The binder covered a surface of the target, a DUF3168 domain-containing protein from Bacillales, formed mainly by β-strands and their adjoining loops, where hydrophobic side chains lay among polar and acidic ones. The binder was a nanobody of 113 residues, numbered here sequentially along the chain, not by an antibody scheme.

Target sequence: MNFEEALTAELSSLPGLADKVYPLNAPEGTPAPYIIYVSSEGLQDKSLKGYHSSKEVPCEINIFTDSYAGLKDLTQQVITKLVSFQSRNIGHSGPFIQNFTYEKPVELYENQVSLYRCLIEGIFKF

Starting nanobody sequence: QVQLQESGGGLVQAGGSLRLSCAASGNIFSTNVMGWYRQAPGKEREFVAAISVSGITMYADSVKGRFTISRDNAKNTVYLQMNSLKPEDTAVYYCASLLLGYWGQGTQVTVSS

Predicted complex (target, then binder):
């Protein structure tokens, strides 16, 4: 299981997120809650070949909910889950996560879709 | 009202270069993942490149090393620099705001042999 598959599997285990975690974009009309993420796995590929077994993967995780209270609750569950990755394999036989760090989450209201959004910018080392 | 406006398409010979631009409404650009997709006649729309809020870039394998995506947040514009163009790059290229699901009307790129 690669990093993105493992991340998707782990986040999909949270309440309300089964089949609700998407790379890059979600189908139009996807009901909240859902997650869209972007990872930089391609940016690290060449720098890790030949002399290092680990890589750093920047990732942006976007949480969408239909209420502010729901956003706060789900954001905390997502952060707790991401922090839990440290010092273990994620998903089903996915990569071993050495470290995870993240910037202060940014909360937004997306008028265009009438949803609350939280952006988490993080870096996985594995 | 959200609008995405592509420009820079046209006819070019194989081996040539084009630069596509996409101007976006300000309220959706600076906090969003911007990208390019393309659709050739009789084919499904396929991913080309994306650039995230913080500058994370992603590329389809078919364009890696030839195409470069970039963004200018001050101008609310995303660019696709296309080098070493091949006839198989012929398609309508669509700009997208990926987190919100908005798409432009597309610009035609035709690469002749």
């Amino acid at each position: 299981m690669n990093f993105e598959e493992a991340l998707t599997a782990e986040l999909s285990s949270l309440p309300g997120l089964a089949d609700k975690v998407y790379p890059l974009n979600a189908p139009e009309g996807t009901p909240a809650p859902y997650i869209i993420y972007v990872s930089s796995e391609g940016l690290q590929d060449k720098s890790l070949k030949g002399y290092h077994s680990s890589k750093e993967v920047p990732c942006e995780i976007n949480i969408f909910t239909d209420s502010y209270a729901g956003l706060k609750d789900l954001t905390q569950q997502v952060i707790t889950k991401l922090v839990s990755f440290q010092s273990r394999n994620i998903g089903h036989s996915g990569p071993f996560i050495q470290n995870f760090t993240y910037e202060k989450p940014v909360e937004l209201y997306e008028n265009q879709v009438s949803l609350y959004r939280c952006l988490i910018e993080g870096i996985f080392k594995f | 009202q959200v609008q995405l406006q592509e420009s820079g398409g046209g006819l070019v010979q194989a081996g040539g270069s084009l630069r596509l631009s996409c101007a976006a409404s300000g309220n959706i650009f600076s906090t969003n993942v911007m990208g390019w997709y393309r659709q050739a006649p009789g084919k499904e729309r396929e991913f080309v490149a994306a650039i995230s809020v913080s500058g994370i870039t992603m590329y389809a394998d078919s364009v890696k090393g030839r195409f470069t995506i970039s963004r200018d947040n001050a101008k609310n514009t995303v660019y696709l620099q296309m080098n070493s163009l091949k006839p198989e790059d012929t398609a309508v290229y669509y700009c997208a705001s990926l987190l919100l699901g908005y798409w432009g009307q597309g610009t035609q790129v035709t690469v002749s042999s």

Initially, CDR2 lay along the target's V38 to S40 and P58 to E60, while CDR3 reached its L24, I36, N62, E110, Q112 and V113. CDR1 met the target's V38, L108 and R117. Each mutant was made from the working design, the best found up to that point, and compared with it. All structures and outcomes were computed by prediction, not measured in an assay.

After T31Y, the binder was predicted to hold the target about as tightly as the starting design, which was retained. Like threonine, the tyrosine in CDR1 rested against the target's L108 and hydrogen-bonded to R117 through its backbone. A backbone bond needs no particular side chain, which may explain the tolerance.

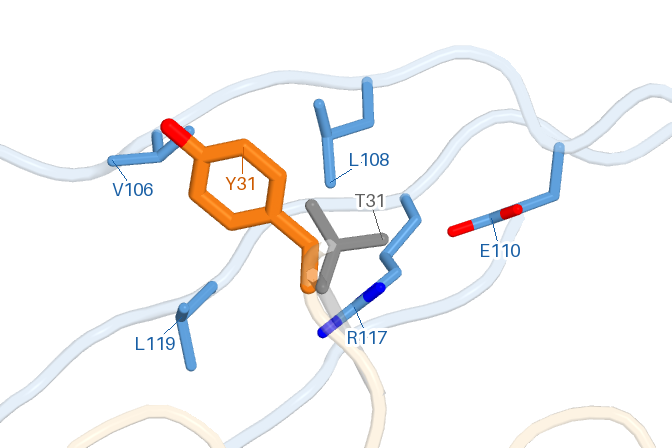
T31Y near the target's L108 and R117, with the old side chain in gray, the new one in orange and target residues in blue. Dashes in these pictures mark polar contacts in a single prediction; the text counts only contacts that most of the models share.

The L99I mutant showed a large loss of predicted affinity. Leucine in CDR3 had lain against the target's I36 and N62; isoleucine kept I36 but exchanged N62 for F64, and the binder's neighbouring L100 lost the target's E110. Since the two side chains are isomers, branching closer to the backbone probably spoiled the fit.

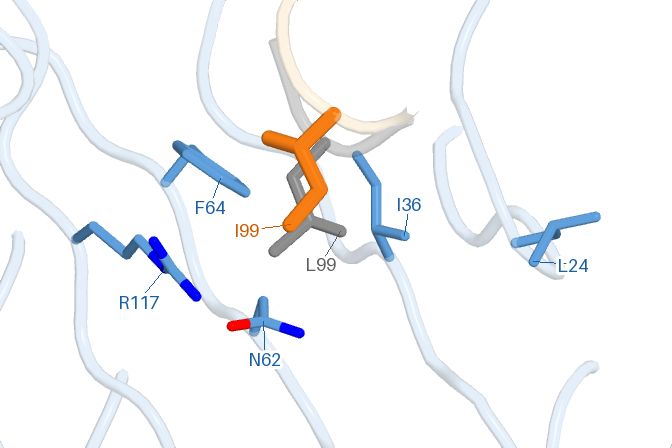
L99I with the target's I36, N62 and F64.

The V53L form was predicted to grip the target about as tightly as the working design and was not kept. Valine's backbone hydrogen bond to the target's E60 gave way to a glancing contact, while the binder's T31 gained a bond to R117 and its L98 reached N25. These changes may have offset one another.

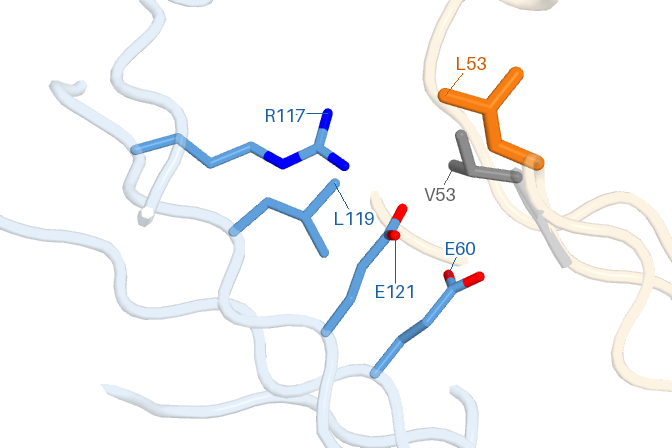
V53L with the target's E60, R117, L119 and E121.

After S52K, the binder was expected to hold on far more loosely. Serine in CDR2 had touched the target's V38 and hydrogen-bonded to E60. Lysine kept V38 and formed salt bridges with E60 and E121, but the binder's V53 and S54 lost their hydrogen bonds to E60. The long side chain seemed to disrupt the loop's seating at a cost that charge pairing could not repay.

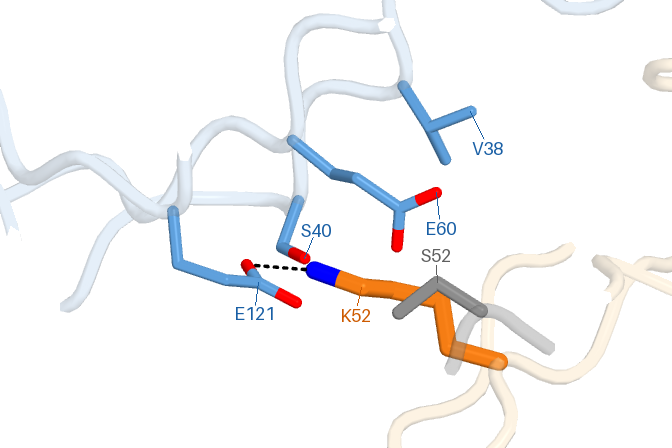
S52K with the target's V38, E60 and E121.

S54R left predicted affinity essentially unchanged and was set aside. Arginine retained the backbone bond to the target's E60, replaced serine's side-chain bond with salt bridges to E60 and E121, and bonded to the backbone of G122. The cost of desolvating and immobilising a flexible, charged side chain may have cancelled these gains.

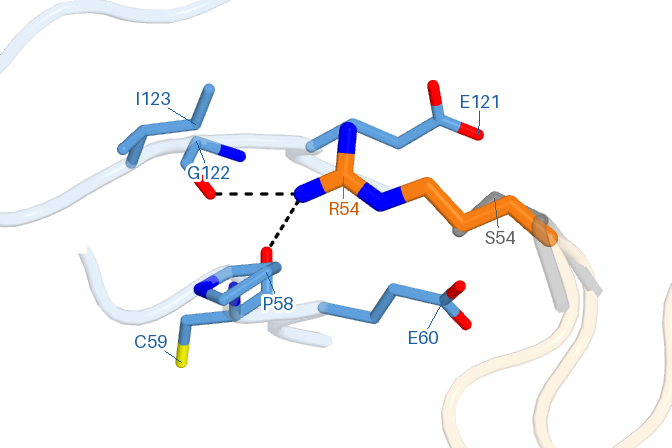
S54R with the target's E60, E121 and G122.

The L99F form was predicted to grip far less tightly. Phenylalanine kept the target's I36 and N62 and extended to F64 and R117, while the binder's V2 lost Q112. Touching more of the target did not help, suggesting that the ring fitted this site less well than leucine.

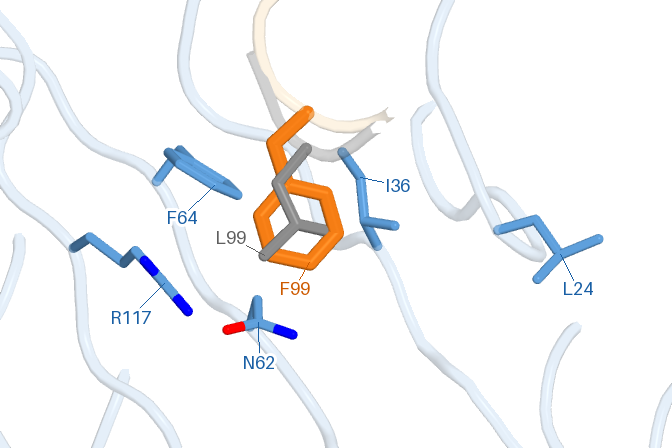
L99F with the target's I36, N62, F64 and R117.

After S52E, the modelled hold on the target was far looser. The mutant could not be placed reliably, so its contacts were unknown. Glutamate would have put a larger, negative side chain where serine had bonded to the target's E60, making both crowding and repulsion plausible.

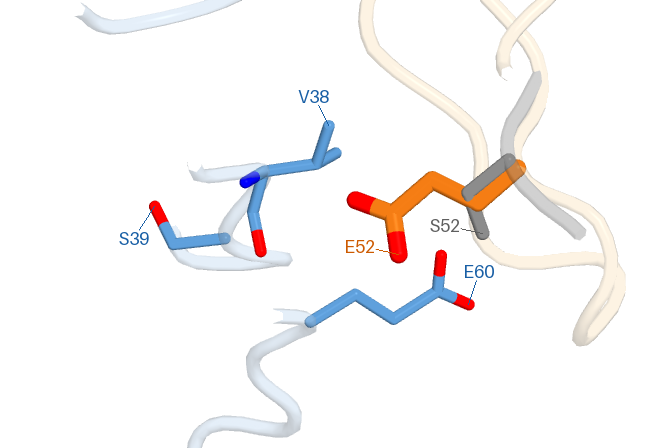
S52E, laid onto the earlier design's pose, with the target's V38, S39 and E60.

M58K brought a gain in predicted affinity and became the working design. Methionine in CDR2 had rested on the target's L24 and V38. Lysine gave up V38, kept L24 and formed a salt bridge with E4 in a target helix. Its hydrocarbon stem could thus stand in partly for methionine while its charged tip found a new partner, apparently outweighing the loss of the binder's V53 backbone bond to E60.

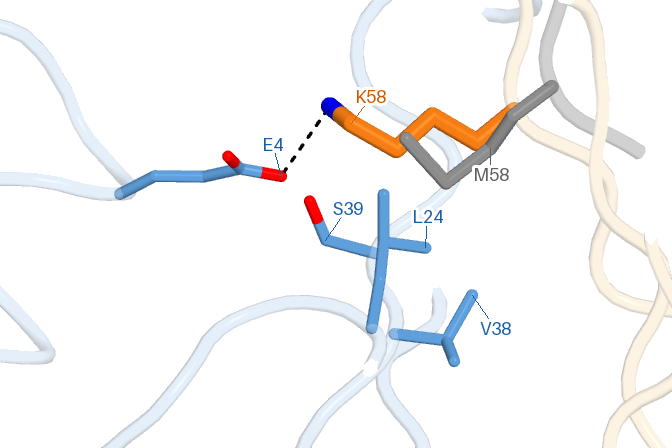
M58K with the target's E4, L24 and V38.

The I56R form was predicted to grip far less tightly than the new working design. Isoleucine had spanned the target's S39, S40, P58, C59 and E60; arginine kept only P58 and paired with E121. Further away, the binder's L100 lost contact with Q112 and its Y102 lost a hydrogen bond there. The salt bridge appeared a poor substitute for compact packing across the strands.

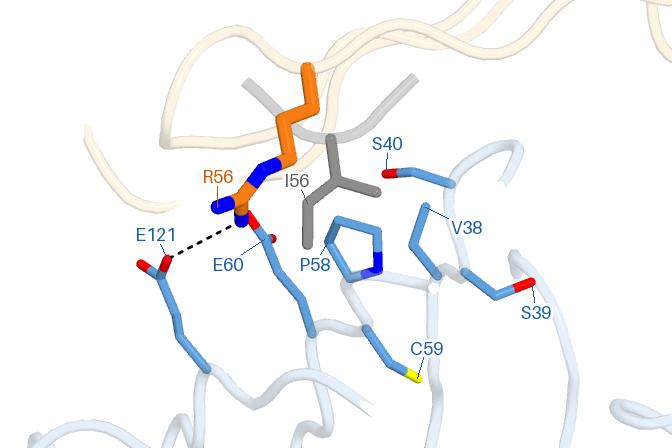
I56R with the target's S39, S40, P58, C59, E60 and E121.

After L99F, now in the M58K background, the binder was again predicted to hold on far more loosely. Here leucine already reached the target's I36, N62 and F64, and the ring added only R117. Although the binder's V53 and S54 regained backbone bonds to E60, the repeated result pointed to a mismatch of shape at position 99.

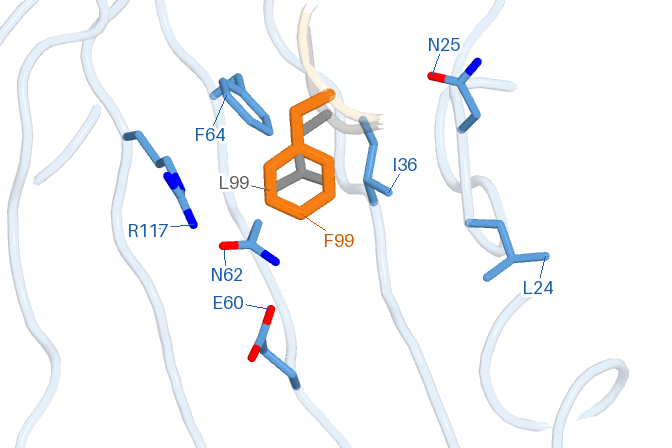
L99F in the M58K background, with the target's I36, N62, F64 and R117.

The T57P mutant showed a loss of predicted affinity. Threonine and proline alike only brushed the target's S39 and S40, and nearby binder residues actually gained contacts with V38 and E60. The contacts therefore did not explain the loss, although proline restricts the backbone and removes its amide hydrogen, which might have disfavoured this CDR2 conformation.

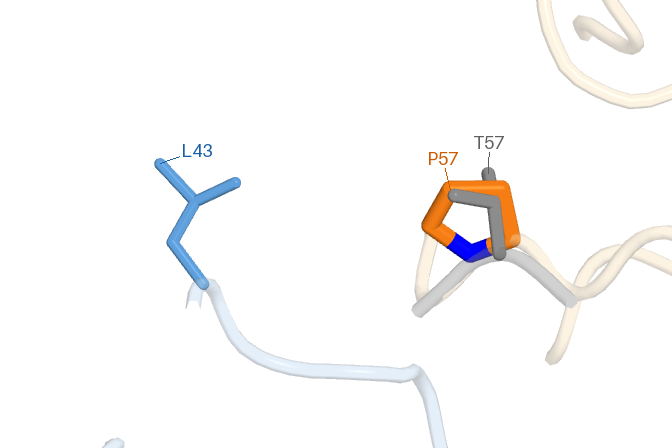
T57P with the target's L43.

The T57I form was predicted to grip more tightly and was carried forward alongside M58K. Isoleucine itself only grazed the target's S40. The binder's S54 gained a hydrogen bond to E60, whereas its V33 lost V38 and its S52 lost some contact with E60. Any benefit was probably indirect, perhaps because isoleucine, unlike proline, suits an extended backbone.

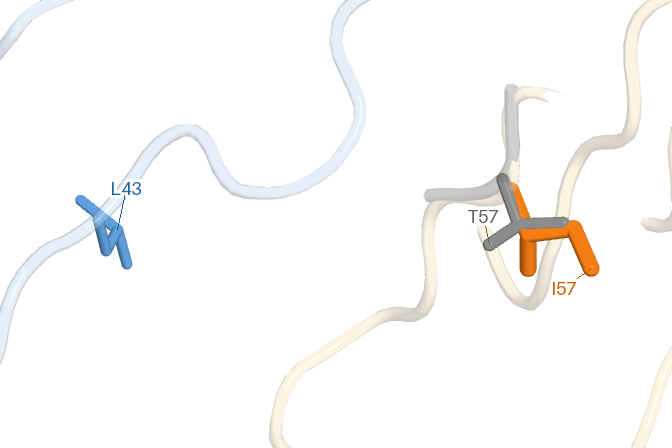
T57I with the target's L43.

After S52L, the binder was expected to hold on far more loosely. Leucine lay against the target's V38 and E60 but could not make serine's hydrogen bond, and the binder's I56 lost S39 while CDR1 lost contacts with Q112 and R117. With positive, negative and hydrophobic replacements all faring badly, position 52 appeared to favour a small hydrogen-bonding side chain.

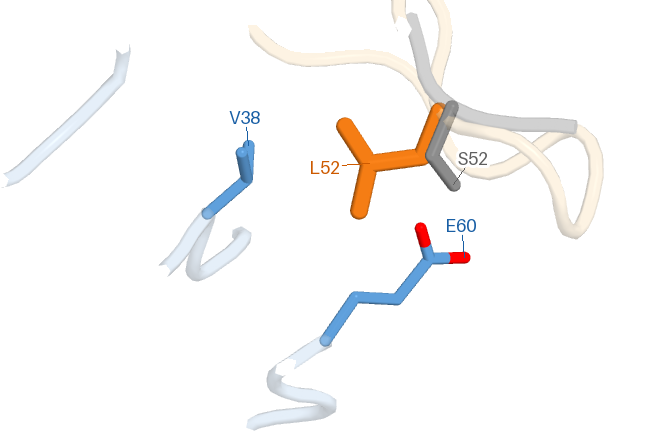
S52L with the target's V38 and E60.

L100K produced a large drop in predicted affinity. Leucine in CDR3 had nestled against the target's E110, Q112 and V113, whereas lysine merely skimmed its T30, Y34 and V113 and formed no salt bridge with E110. Despite that acidic residue, the site seemed to reward nonpolar packing.

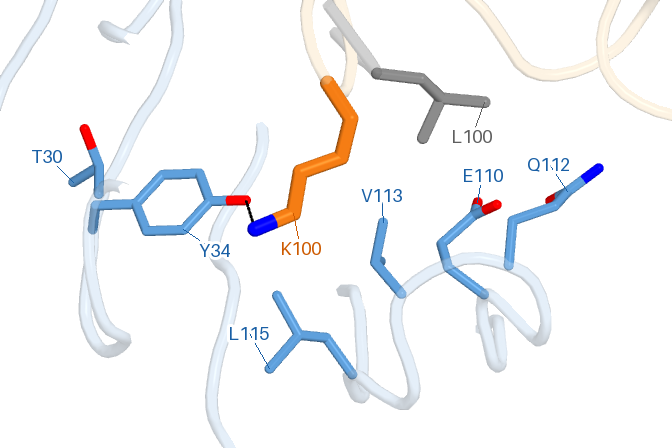
L100K with the target's T30, Y34, E110, Q112 and V113.

The L99Q form was predicted to grip far less tightly. Glutamine kept the target's I36 but lost N62, and hydrogen bonds from the binder's T31 to R117 and Y102 to Q112 disappeared. Taken with the isoleucine and phenylalanine mutants, this suggested that both the shape and the hydrophobicity of leucine mattered.

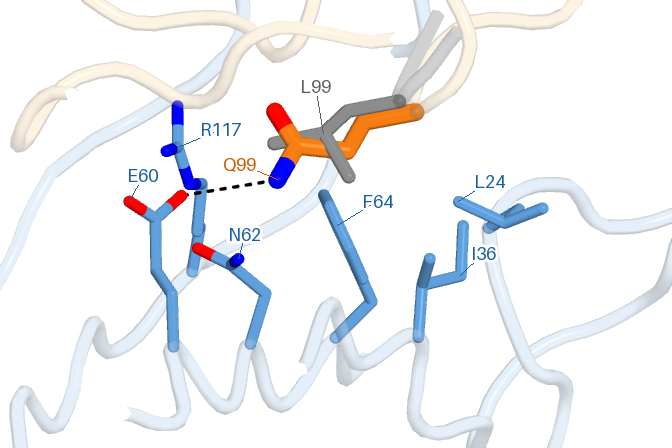
L99Q with the target's I36, N62 and F64.

After V53D, the binder was predicted to hold on more tightly, and the mutation joined T57I/M58K in the working design. Aspartate, like valine, made only marginal contact with the target's E60, and the binder's S52 and S54 lost their hydrogen bonds to it. The contacts did not account for the gain. A polar residue may simply have suited this loop position better than valine or leucine.

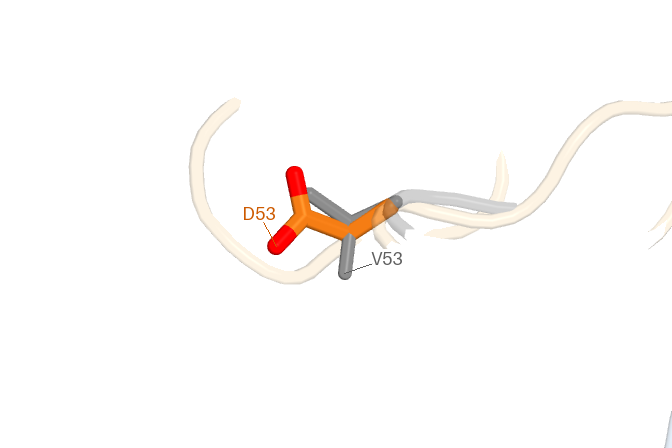
V53D, with no target residue close enough to be drawn.

The I56Y mutant showed a large loss of predicted affinity. Tyrosine kept the target's P58, C59 and E60 but lost V38, S39 and S40. Like arginine, it gave up the strand on that side, suggesting that isoleucine's compact, branched shape allowed it to engage both strands at once.

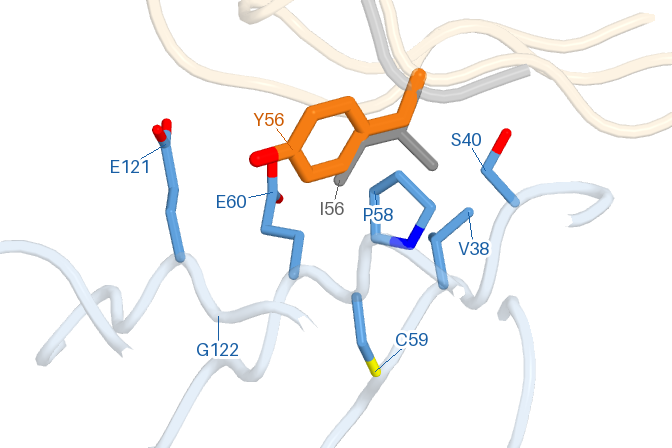
I56Y with the target's V38, S40, P58, C59 and E60.

The Y59L form was predicted to grip about as tightly as the working design and was not adopted. Tyrosine had only brushed the target's E41, and leucine made no consistent contact, although the binder's K58 regained L24. The side chain at this position apparently contributed little to the interface.

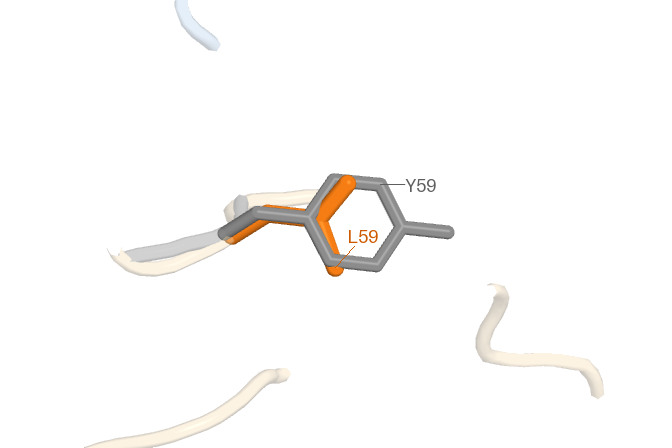
Y59L, with no target residue close enough to be drawn.

The best design overall was V53D/T57I/M58K, which had a confidently modelled interface and far higher predicted affinity than the starting nanobody.

Final nanobody sequence: QVQLQESGGGLVQAGGSLRLSCAASGNIFSTNVMGWYRQAPGKEREFVAAISDSGIIKYADSVKGRFTISRDNAKNTVYLQMNSLKPEDTAVYYCASLLLGYWGQGTQVTVSS

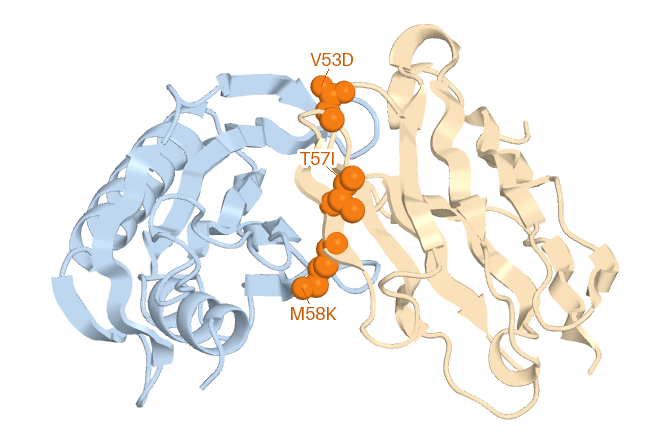
The whole final complex, with the target in pale blue, the binder in pale orange and side chains that differ from the start as orange spheres.

Overall, the predictions favoured well-fitted aliphatic side chains at the binder's main anchors: I56 across the target's V38 to S40 and P58 to E60, L99 against I36 and N62, and L100 against E110, Q112 and V113. They also favoured a small serine at binder position 52, a lysine at 58 reaching the target's E4, and, for less evident reasons, aspartate at 53 and isoleucine at 57. In the final model, these were supported by hydrogen bonds from the binder's T31 to R117, Y37 to N25, S54 to E121 and Y102 to Q112. The binder's F47 rested on L24, and its K64 paired with the target's E41, although its like-charged D61 also lay close by.

Binder positions 31, 54 and 59 tolerated the mutations tried. The changes to avoid, according to the predictions, were larger residues at 52, proline at 57, aromatic rings at 56 or 99, altered branching at 99, and polar or charged replacements at the aliphatic anchors. Positive charge was favoured where it reached the target's E4, but new salt bridges to E60 or E121 brought no predicted benefit and accompanied large losses when they came at the expense of S52 or I56.